Antibody variants against immunity protein Imm1

Target, Streptomyces immunity protein Imm1 (residues unprefixed): MSTASEVRSLSVCARWHDGLVADLERIAAEITAYVRALDESTTLRHHFRHADEEGGLWYIEAVPDRGELTVIKQAELTSAGQLHRYSWEHLEDEHGGLTDRAIDPEEDPLEAIPVEEFQRVWTR

Starting antibody Fv (heavy chain H: and light chain L:, each numbered sequentially): VH: EVQLVQSGAEVKKPGSSVKVSCKASGYTFTNYWISWVRQAPGQGLEWMGEIFPGLGLTYYAQKFQGRVTITADESTSTAYMELSSLRSEDTAVYYCARVSVGDFFLFEYWGQGTLVTVSS VL: NFMLTQPHSVSESPGKTVTISCTRSSGSIGSEDVQWYQQRPGSAPTTVIYRNSERPSGVPDRFSGSIDSSSNSASLTISGLKTEDEADYYCQSGDTGSLDTVFGGGTKLTVL

Predicted starting complex, target first:
């Protein structure tokens, strides 16, 4: 519960902006905690690669999670050769973010790959 | 200061093998990829393969697959490249290089090079 | 899978400007970032340009890199040439499909 004196010193727009930022930070913290728990507790891992329409490659580590596959690590290798990595340690930035929906290898255009191929990109 | 210091020059006969060392210092050896690149006299640079010492994970250029073995010894912070079934065309300076974080194909730091001469 | 082709040699006088080309045989030059390495005689290569046009700390701003999609080539341009610039220069890119590294053939720069 915020103090009334701090809220009264701000404009209505500033108060809405502060409330929105706090909600987004809470949501990010909840996602971080959830994905971290999966990363720390799950031994069975699946790895996929996906070529995007711009020539970049996506490398994904996913785990079983209540009958679906949840992405816990994602590396985006741009066609240029630049690498952007997402996990519970770094959910998003100006280049992208960790996929927040379940994936389906039978519906999504994903190629299963060995863990070593994922690791070649992830450890770079 | 990051340094990659390589073993000295070698003279080898055709059909033998050579093993070049690359001792790393100034950083956490197990956290960075090391690539091997060679340069024949009067020729350009040619990528041979790479290793991630932290996992022992290796990849080789198709041209060298089956003849090259890249290893690492974490206890001495040293990477090795061994090339077998040597031919005169393998006469070259062999370099190790540390790969950049964030730019997949960028070589940031290079060893001084090791001349390997293959002659009868 | 692609090749990078450079002229074998270029020469120019001190104080002048030289451009070294790097032409890609298949696929677009702009698809993968191009690096440039300088190698002085008897020395290991050092990076002078990465990401097509970026300079590492310590590299003078008279070194510049560019991409030309119409000729499917990258260029290293060195202005205000100094005798210390005499070296071999290599362009380099990666193949993001195979994750292999590709070097150009190299260009010997002579400063006369």
């Amino acid at each position: 519960m915020s103090t009334a004196s701090e809220v009264r010193s701000l404009s209505v727009c500033a108060r809405w902006h502060d409330g929105l930022v706090a909600d987004l930070e809470r949501i990010a913290a909840e996602i971080t905690a959830y994905v971290r728990a999966l990363d720390e507790s799950t031994t069975l891992r699946h790895h996929f690669r996906h070529a995007d329409e711009e020539g970049g490659l996506w490398y994904i580590e996913a785990v079983p999670d209540r009958g679906e596959l949840t992405v816990i690590k994602q590396a985006e290798l741009t066609s240029a050769g630049q690498l952007h990595r997402y996990s519970w340690e770094h959910l998003e930035d100006e280049h992208g973010g960790l996929t927040d929906r379940a994936i389906d290898p039978e519906e999504d255009p994903l190629e299963a790959i060995p863990v070593e191929e994922f690791q070649r990109v992830w450890t770079r | 200061e990051v340094q990659l210091v390589q073993s000295g020059a070698e003279v080898k006969k055709p059909g033998s093998s050579v093993k070049v060392s690359c001792k790393a210092s100034g950083y956490t050896f197990t956290n960075y990829w090391i690539s091997w690149v060679r340069q024949a006299p009067g020729q350009g640079l040619e990528w041979m393969g790479e290793i991630f010492p932290g996992l022992g994970l290796t990849y080789y250029a198709q041209k060298f697959q089956g003849r090259v073995t890249i290893t690492a010894d974490e206890s001495t912070s040293t990477a090795y490249m061994e090339l077998s079934s040597l031919r005169s065309e393998d006469t070259a300076v062999y370099y190790c290089a540390r790969v950049s974080v964030g730019d997949f194909f960028l070589f940031e730091y290079w060893g001084q090079g090791t001349l390997v001469t293959v002659s009868s | 899978n692609f090749m990078l082709t450079q002229p074998h040699s270029v020469s120019e006088s001190p104080g002048k400007t030289v451009t070294i080309s790097c032409t890609r045989s298949s696929g677009s030059i702009g698809s993968e970032d191009v690096q440039w390495y300088q190698q002085r005689p008897g020395s290991a290569p050092t990076t002078v340009i990465y990401r097509n046009s970026e300079r590492p700390s310590g590299v003078p701003d008279r070194f510049s890199g560019s991409i030309d999609s119409s000729s499917n080539s990258a260029s290293l341009t060195i202005s205000g040439l100094k005798t210390e610039d005499e070296a071999d220069y290599y362009c380099q890119s990666g193949d993001t499909g195979s994750l292999d590294t590709v070097f150009g053939g190299g260009t010997k720069l002579t400063v006369l």

All structures and effects on binding here are computed predictions, not measurements.

1. Problem: With the starting design as the baseline, what do H:L57I in CDR-H2 and H:G102I in CDR-H3 do? Solution: Computed binding goes down sharply. In the baseline, H:Leu57 rests on Glu116 and Gln119, and H:Gly102 shares a backbone hydrogen bond with Leu83. The variant cannot be placed reliably. A branched side chain may not fit where glycine meets the target strand, though neither swap is tested alone.

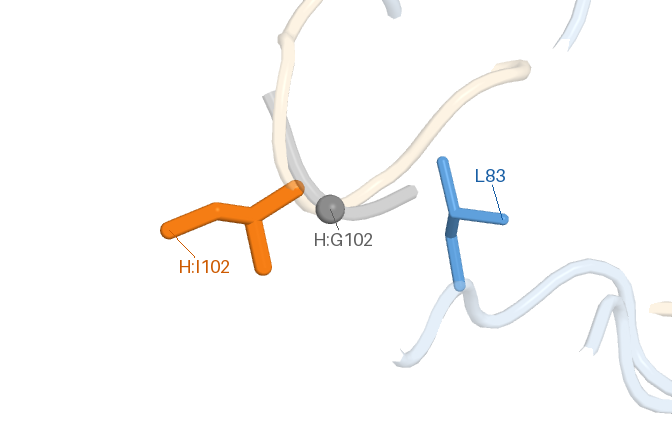
H:G102I near Leu83, overlaid on the baseline pose, with the old residue gray, the new orange and the target blue. The close-ups each come from a single predicted structure, whose polar contacts are dashed; some don't hold up in repeat predictions, and the text doesn't count them.

2. Problem: What follows from H:F52D in CDR-H2, H:F104T in CDR-H3 and L:T96I in CDR-L3? Solution: This variant is predicted to bind far worse, and its position is uncertain. In the baseline, H:Phe52 meets Thr123 and L:Thr96 meets Ser79. H:Phe104 nestles among Leu77, Val121 and Arg124 while its backbone hydrogen-bonds to Gly81 and Arg124. Replacing both rings with small polar groups probably sacrifices nonpolar packing.

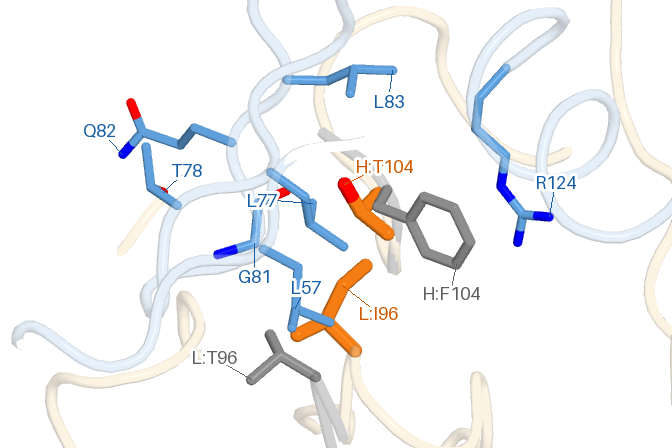
H:F104T and L:T96I overlaid on the baseline pose, near Leu57, Leu77, Gly81 and Arg124.

3. Problem: How does L:T96I fare alongside H:V101Q in CDR-H3? Solution: The pair is predicted to bind better and becomes the baseline. H:Val101 only grazes Arg85 and Arg124, whereas H:Gln101 lies against Arg124 and hydrogen-bonds to Arg85 through its backbone. L:Ile96 keeps the Ser79 contact and reaches Leu77, a suitably nonpolar partner. Either gain may offset the loss of a hydrogen bond from the L:Ser31 backbone to Ser79.

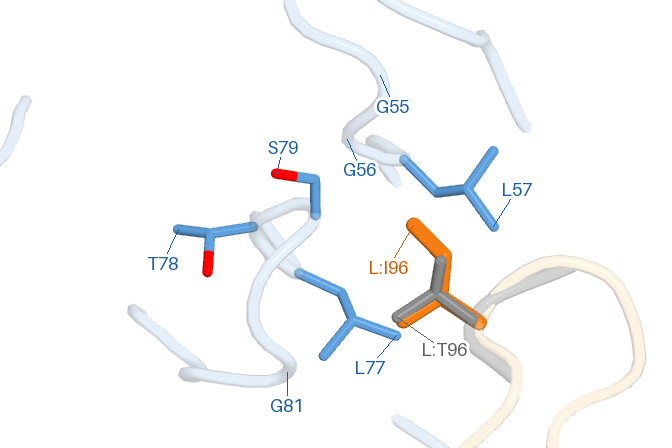
L:T96I with Leu57, Leu77 and Ser79.

4. Problem: What happens with H:F52R and H:L57M, both in CDR-H2? Solution: Computed binding goes up, and both swaps carry forward. H:Arg52 preserves phenylalanine's contact with Thr123 and adds hydrogen bonds to that residue's side chain and backbone. H:Met57 covers Glu116 and Gln119 as leucine does, while H:Leu55 shifts from Gln119 to Thr123. The new hydrogen bonds are a plausible cause, but methionine may also contribute.

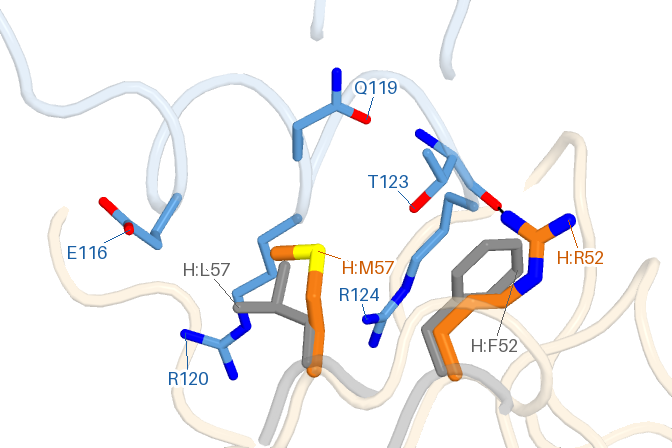
H:L57M and H:F52R with Glu116, Gln119 and Thr123.

5. Problem: What is the effect of H:E50D and H:M57S in CDR-H2, plus L:I96T? Solution: They are predicted to destabilize the complex greatly. H:Asp50 retains glutamate's salt bridges to Arg120 and Arg124. However, H:Ser57 loses steady contact with Glu116 and Gln119, and L:Thr96 merely skims the surface where isoleucine presses against the target's Leu57 and Leu77. Lost packing may explain the drop, although the shorter acid could also matter.

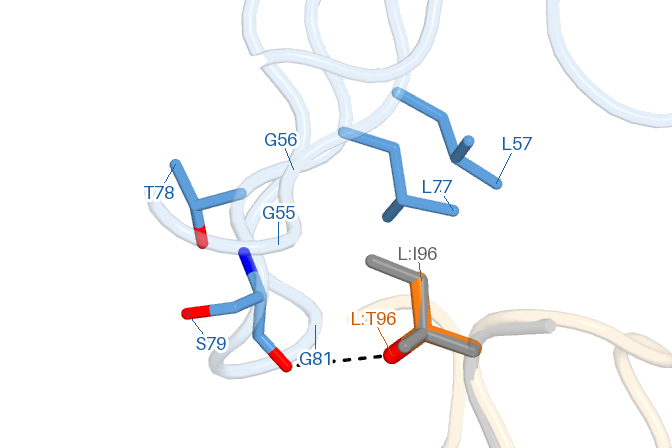
L:I96T with Leu57, Leu77 and Ser79.

6. Problem: How do H:M57I and H:Q101S compare with the baseline? Solution: Computed binding is about level, so the baseline stays. H:Ile57 still lies against Glu116 and Gln119. H:Ser101 keeps the backbone hydrogen bond to Arg85 but gives up packing against Arg124, while H:Phe104 gains contact with Arg120. Isoleucine's apparent tolerance here points to H:G102I as the likelier problem in variant 1.

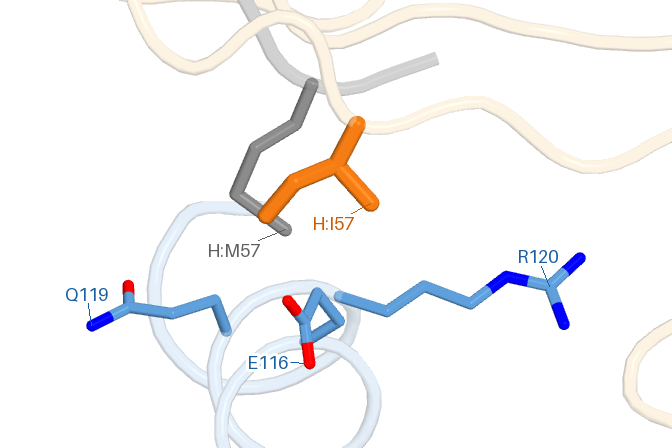
H:M57I with Glu116, Gln119 and Arg120.

7. Problem: What comes of pairing H:R52Q with H:M57Y? Solution: Predicted binding is essentially unchanged, and neither swap is kept. H:Gln52 touches Thr123 without arginine's hydrogen bonds, and H:Tyr57 takes over methionine's contacts with Glu116 and Gln119. H:Leu55 leaves Thr123, and H:Phe104 picks up Arg120. The arginine's hydrogen bonds may therefore be dispensable, or the other changes may compensate.

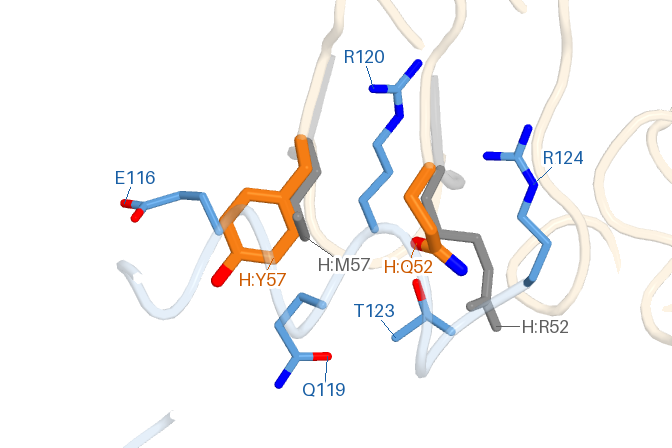
H:M57Y and H:R52Q with Glu116, Gln119 and Thr123.

8. Problem: What do H:S100W in CDR-H3 and L:L99E in CDR-L3 do together? Solution: Computed binding goes down steeply, leaving no dependable model of the complex. In the baseline, H:Ser100 brushes Arg124 and L:Leu99 leans on Arg120. Glutamate might seem a natural partner for arginine, but it offers less nonpolar surface than leucine. Tryptophan could also crowd the heavy-chain loop.

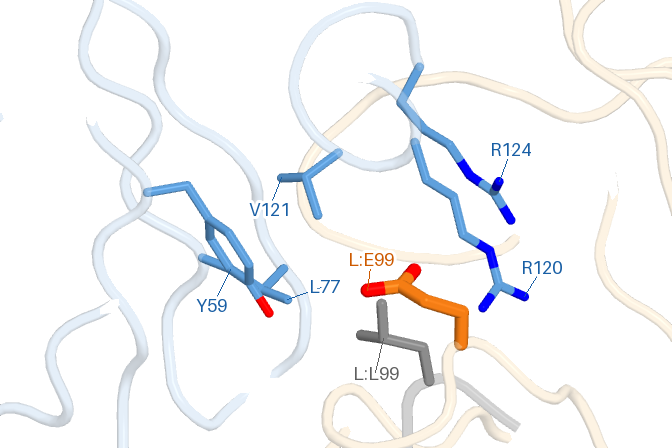
L:L99E overlaid on the baseline pose, near Arg120, Val121 and Arg124.

9. Problem: How does the design respond to H:E50N with L:D33L in CDR-L1? Solution: It is predicted to bind much worse, with no trustworthy placement. Neutral asparagine cannot reproduce the salt bridges from H:Glu50 to Arg120 and Arg124. L:Asp33 sits against Ala80 and hydrogen-bonds to Gln82, a bond that leucine's side chain cannot make. Removing either acid could be costly.

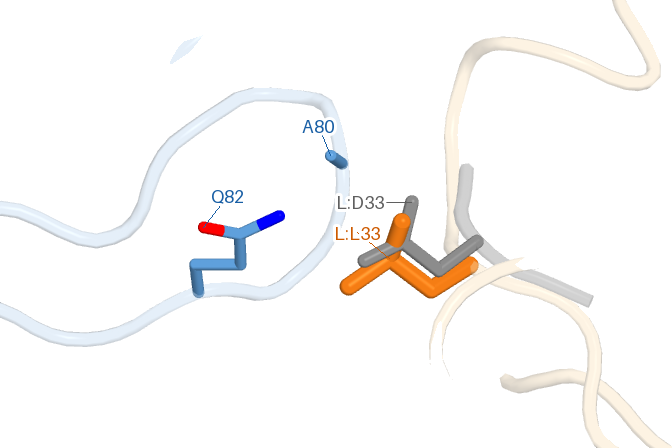
L:D33L overlaid on the baseline pose, near Ala80 and Gln82.

10. Problem: What if L:D33L comes with its CDR-L1 neighbor L:S31V? Solution: These swaps are predicted to destabilize the complex. L:Val31 loses serine's backbone hydrogen bond with Ala80. L:Leu33 keeps its own backbone bond to Ala80 but meets Gln82 without hydrogen bonding, and L:Arg51 loses contact with Gln82. This patch seems to prefer polar partners. The steeper fall in variant 9 suggests that H:E50N carries a cost of its own.

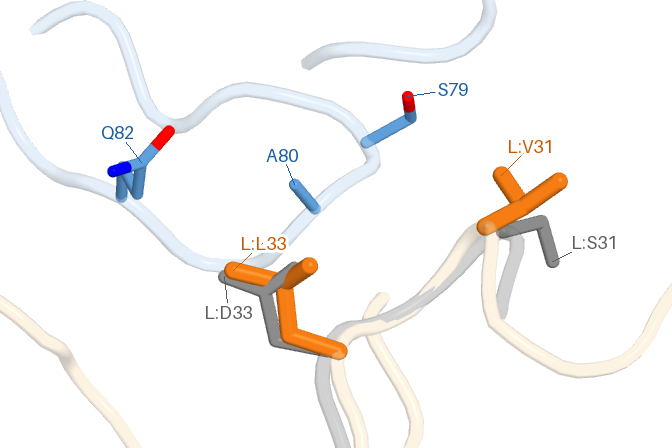
L:D33L and L:S31V with Ser79, Ala80 and Gln82.

11. Problem: What results from the aromatic swaps H:R52Y and H:F104W? Solution: Computed binding goes down. H:Tyr52 touches Thr123 but lacks arginine's hydrogen bonds, H:Leu55 leaves Thr123, and H:Met57 trades Glu116 for Thr123. H:Trp104 keeps phenylalanine's contacts and adds Arg120. Since variant 7 loses the same hydrogen bonds without a net penalty, the fit of the bulky rings may matter, but the contacts do not settle this.

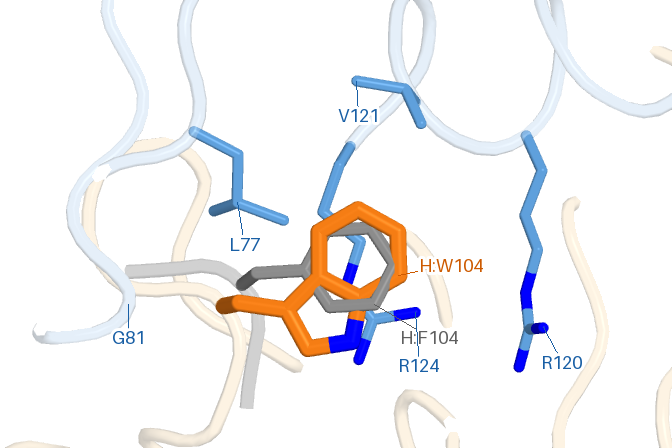
H:F104W with Leu77, Gly81, Arg120, Val121 and Arg124.

12. Problem: How do H:E50W, H:G102S and L:L99W fare? Solution: The variant is predicted to bind far worse, and its contacts cannot be assigned. It removes the charge that pairs H:Glu50 with Arg120 and Arg124, enlarges L:Leu99 beside Arg120, and adds a side chain where H:Gly102 bonds to the Leu83 backbone. Lost charge pairing and crowding are both plausible causes.

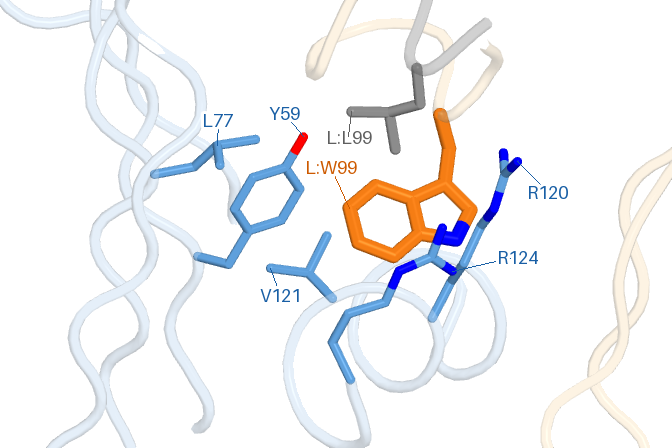
L:L99W overlaid on the baseline pose, near Tyr59, Arg120 and Val121.

13. Problem: What is the effect of H:Q101E with L:D33W? Solution: A large destabilization of the complex is predicted. H:Glu101 holds the backbone hydrogen bond to Arg85 but no longer rests on Arg124, despite its complementary charge. L:Trp33 keeps the backbone bond to Ala80 and spreads across Ala80, Gly81 and Gln82. As in variant 10, Gln82 loses both its hydrogen bond from L:Asp33 and its contact with L:Arg51, suggesting that extra packing is a poor substitute.

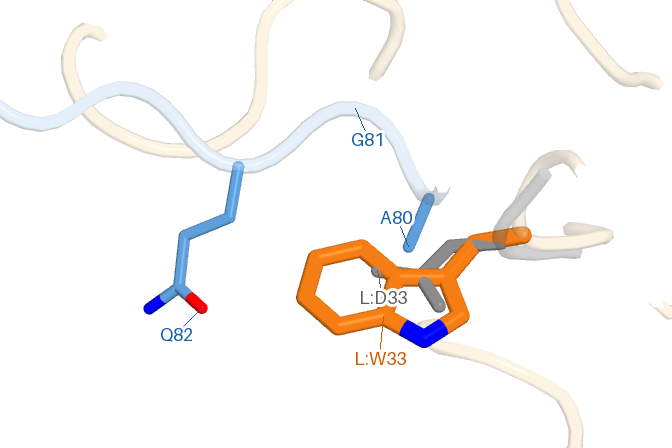
L:D33W with Ala80, Gly81 and Gln82.

14. Problem: What happens when H:W33Y in CDR-H1 joins H:M57I and H:Q101V? Solution: The combination is predicted to bind worse. H:Trp33 spans Arg120 and Arg124 and hydrogen-bonds to the side chain and backbone of Thr123. Tyrosine loses Arg120 and the backbone bond. H:Ile57 misses Glu116, and H:Val101 only grazes Arg85 and Arg124. H:Arg52 also loses its bond to the Thr123 side chain. Together, these losses probably outweigh a new hydrogen bond from H:Tyr59 to the Arg120 backbone.

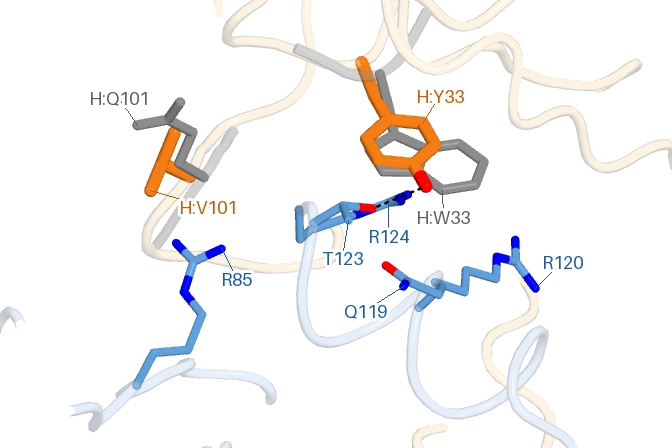
H:W33Y and H:Q101V with Arg85, Arg120, Thr123 and Arg124.

15. Problem: What follows from H:E50W with L:E32K in CDR-L1? Solution: Computed binding goes far down, and no reliable arrangement emerges. In the baseline, L:Glu32 has only glancing contact with Ser79 and Ala80, whereas H:Glu50 pairs with Arg120 and Arg124. Replacing those salt bridges with a bulky neutral ring is the likelier cause, though lysine's effect is not isolated.

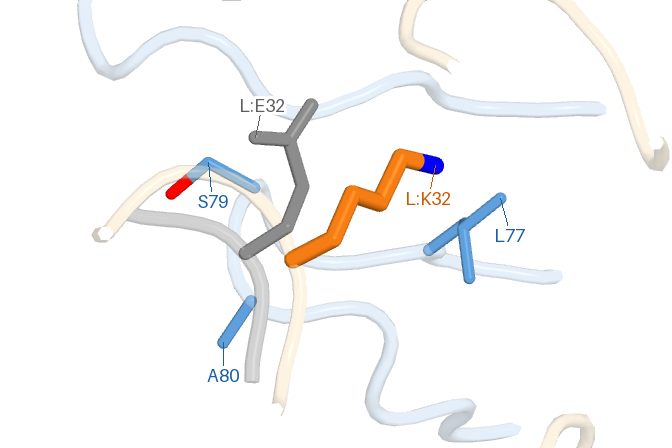
L:E32K overlaid on the baseline pose, near Leu77, Ser79 and Ala80.

16. Problem: What do H:V99M in CDR-H3, L:E32V in CDR-L1 and L:S98D in CDR-L3 do? Solution: They are predicted to stabilize the complex, and all join the baseline. H:Met99 settles against Arg124, which the shorter valine scarcely reaches. Like their predecessors, L:Val32 just brushes Ser79 and Ala80, and L:Asp98 just brushes Arg120. Methionine's packing is the visible gain, but longer-range attraction between aspartate and arginine might also help.

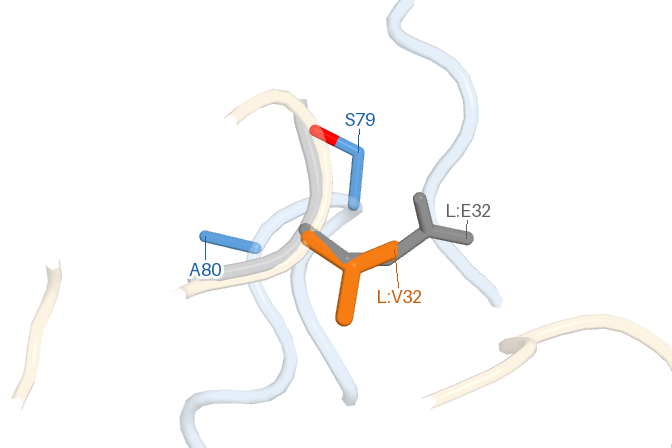
L:E32V with Ser79 and Ala80.

The best design overall is variant 16, which is predicted to bind far better than the start and has a confidently modelled interface. It carries H:F52R, H:L57M, H:V99M, H:V101Q, L:E32V, L:T96I and L:S98D.

Final sequence: VH: EVQLVQSGAEVKKPGSSVKVSCKASGYTFTNYWISWVRQAPGQGLEWMGEIRPGLGMTYYAQKFQGRVTITADESTSTAYMELSSLRSEDTAVYYCARMSQGDFFLFEYWGQGTLVTVSS VL: NFMLTQPHSVSESPGKTVTISCTRSSGSIGSVDVQWYQQRPGSAPTTVIYRNSERPSGVPDRFSGSIDSSSNSASLTISGLKTEDEADYYCQSGDIGDLDTVFGGGTKLTVL

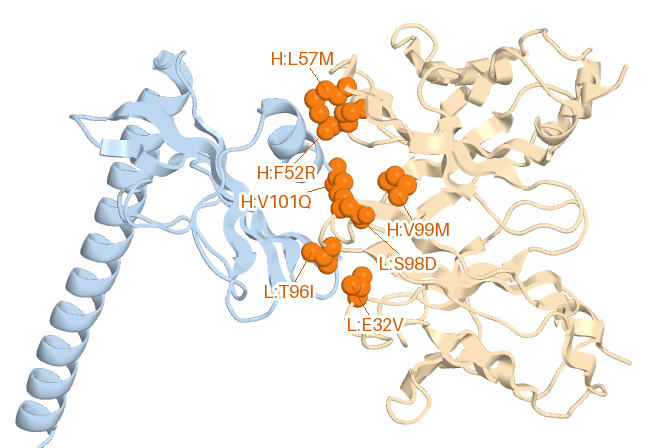
The final complex, with the target pale blue, the binder pale orange and side chains that differ from the start as orange spheres.

For Imm1, the predictions favor surrounding the helical residues Arg120 and Arg124 with an acid and broad packing surfaces. H:Glu50 supplies the charge, while H:Trp33, H:Met99, H:Gln101, H:Phe104 and L:Leu99 supply the packing. Along the same helix, they favor a long polar residue such as H:Arg52 beside Thr123, and methionine, isoleucine or tyrosine at H:57 beside Gln119.

Across the target's strands and loop, the favored designs keep backbone hydrogen bonds from H:Gln101, H:Gly102 and H:Phe104 to Arg85, Leu83 and Gly81. They also place nonpolar L:Ile96 against Leu57 and Leu77, and polar L:Asp33 against Ala80 and Gln82. Although every swap comes in combination, the predictions argue against removing the acids at H:50 and L:33, enlarging H:Gly102, replacing L:Leu99 with a charged or bulky residue, or putting small polar residues at H:57, H:104 and L:96.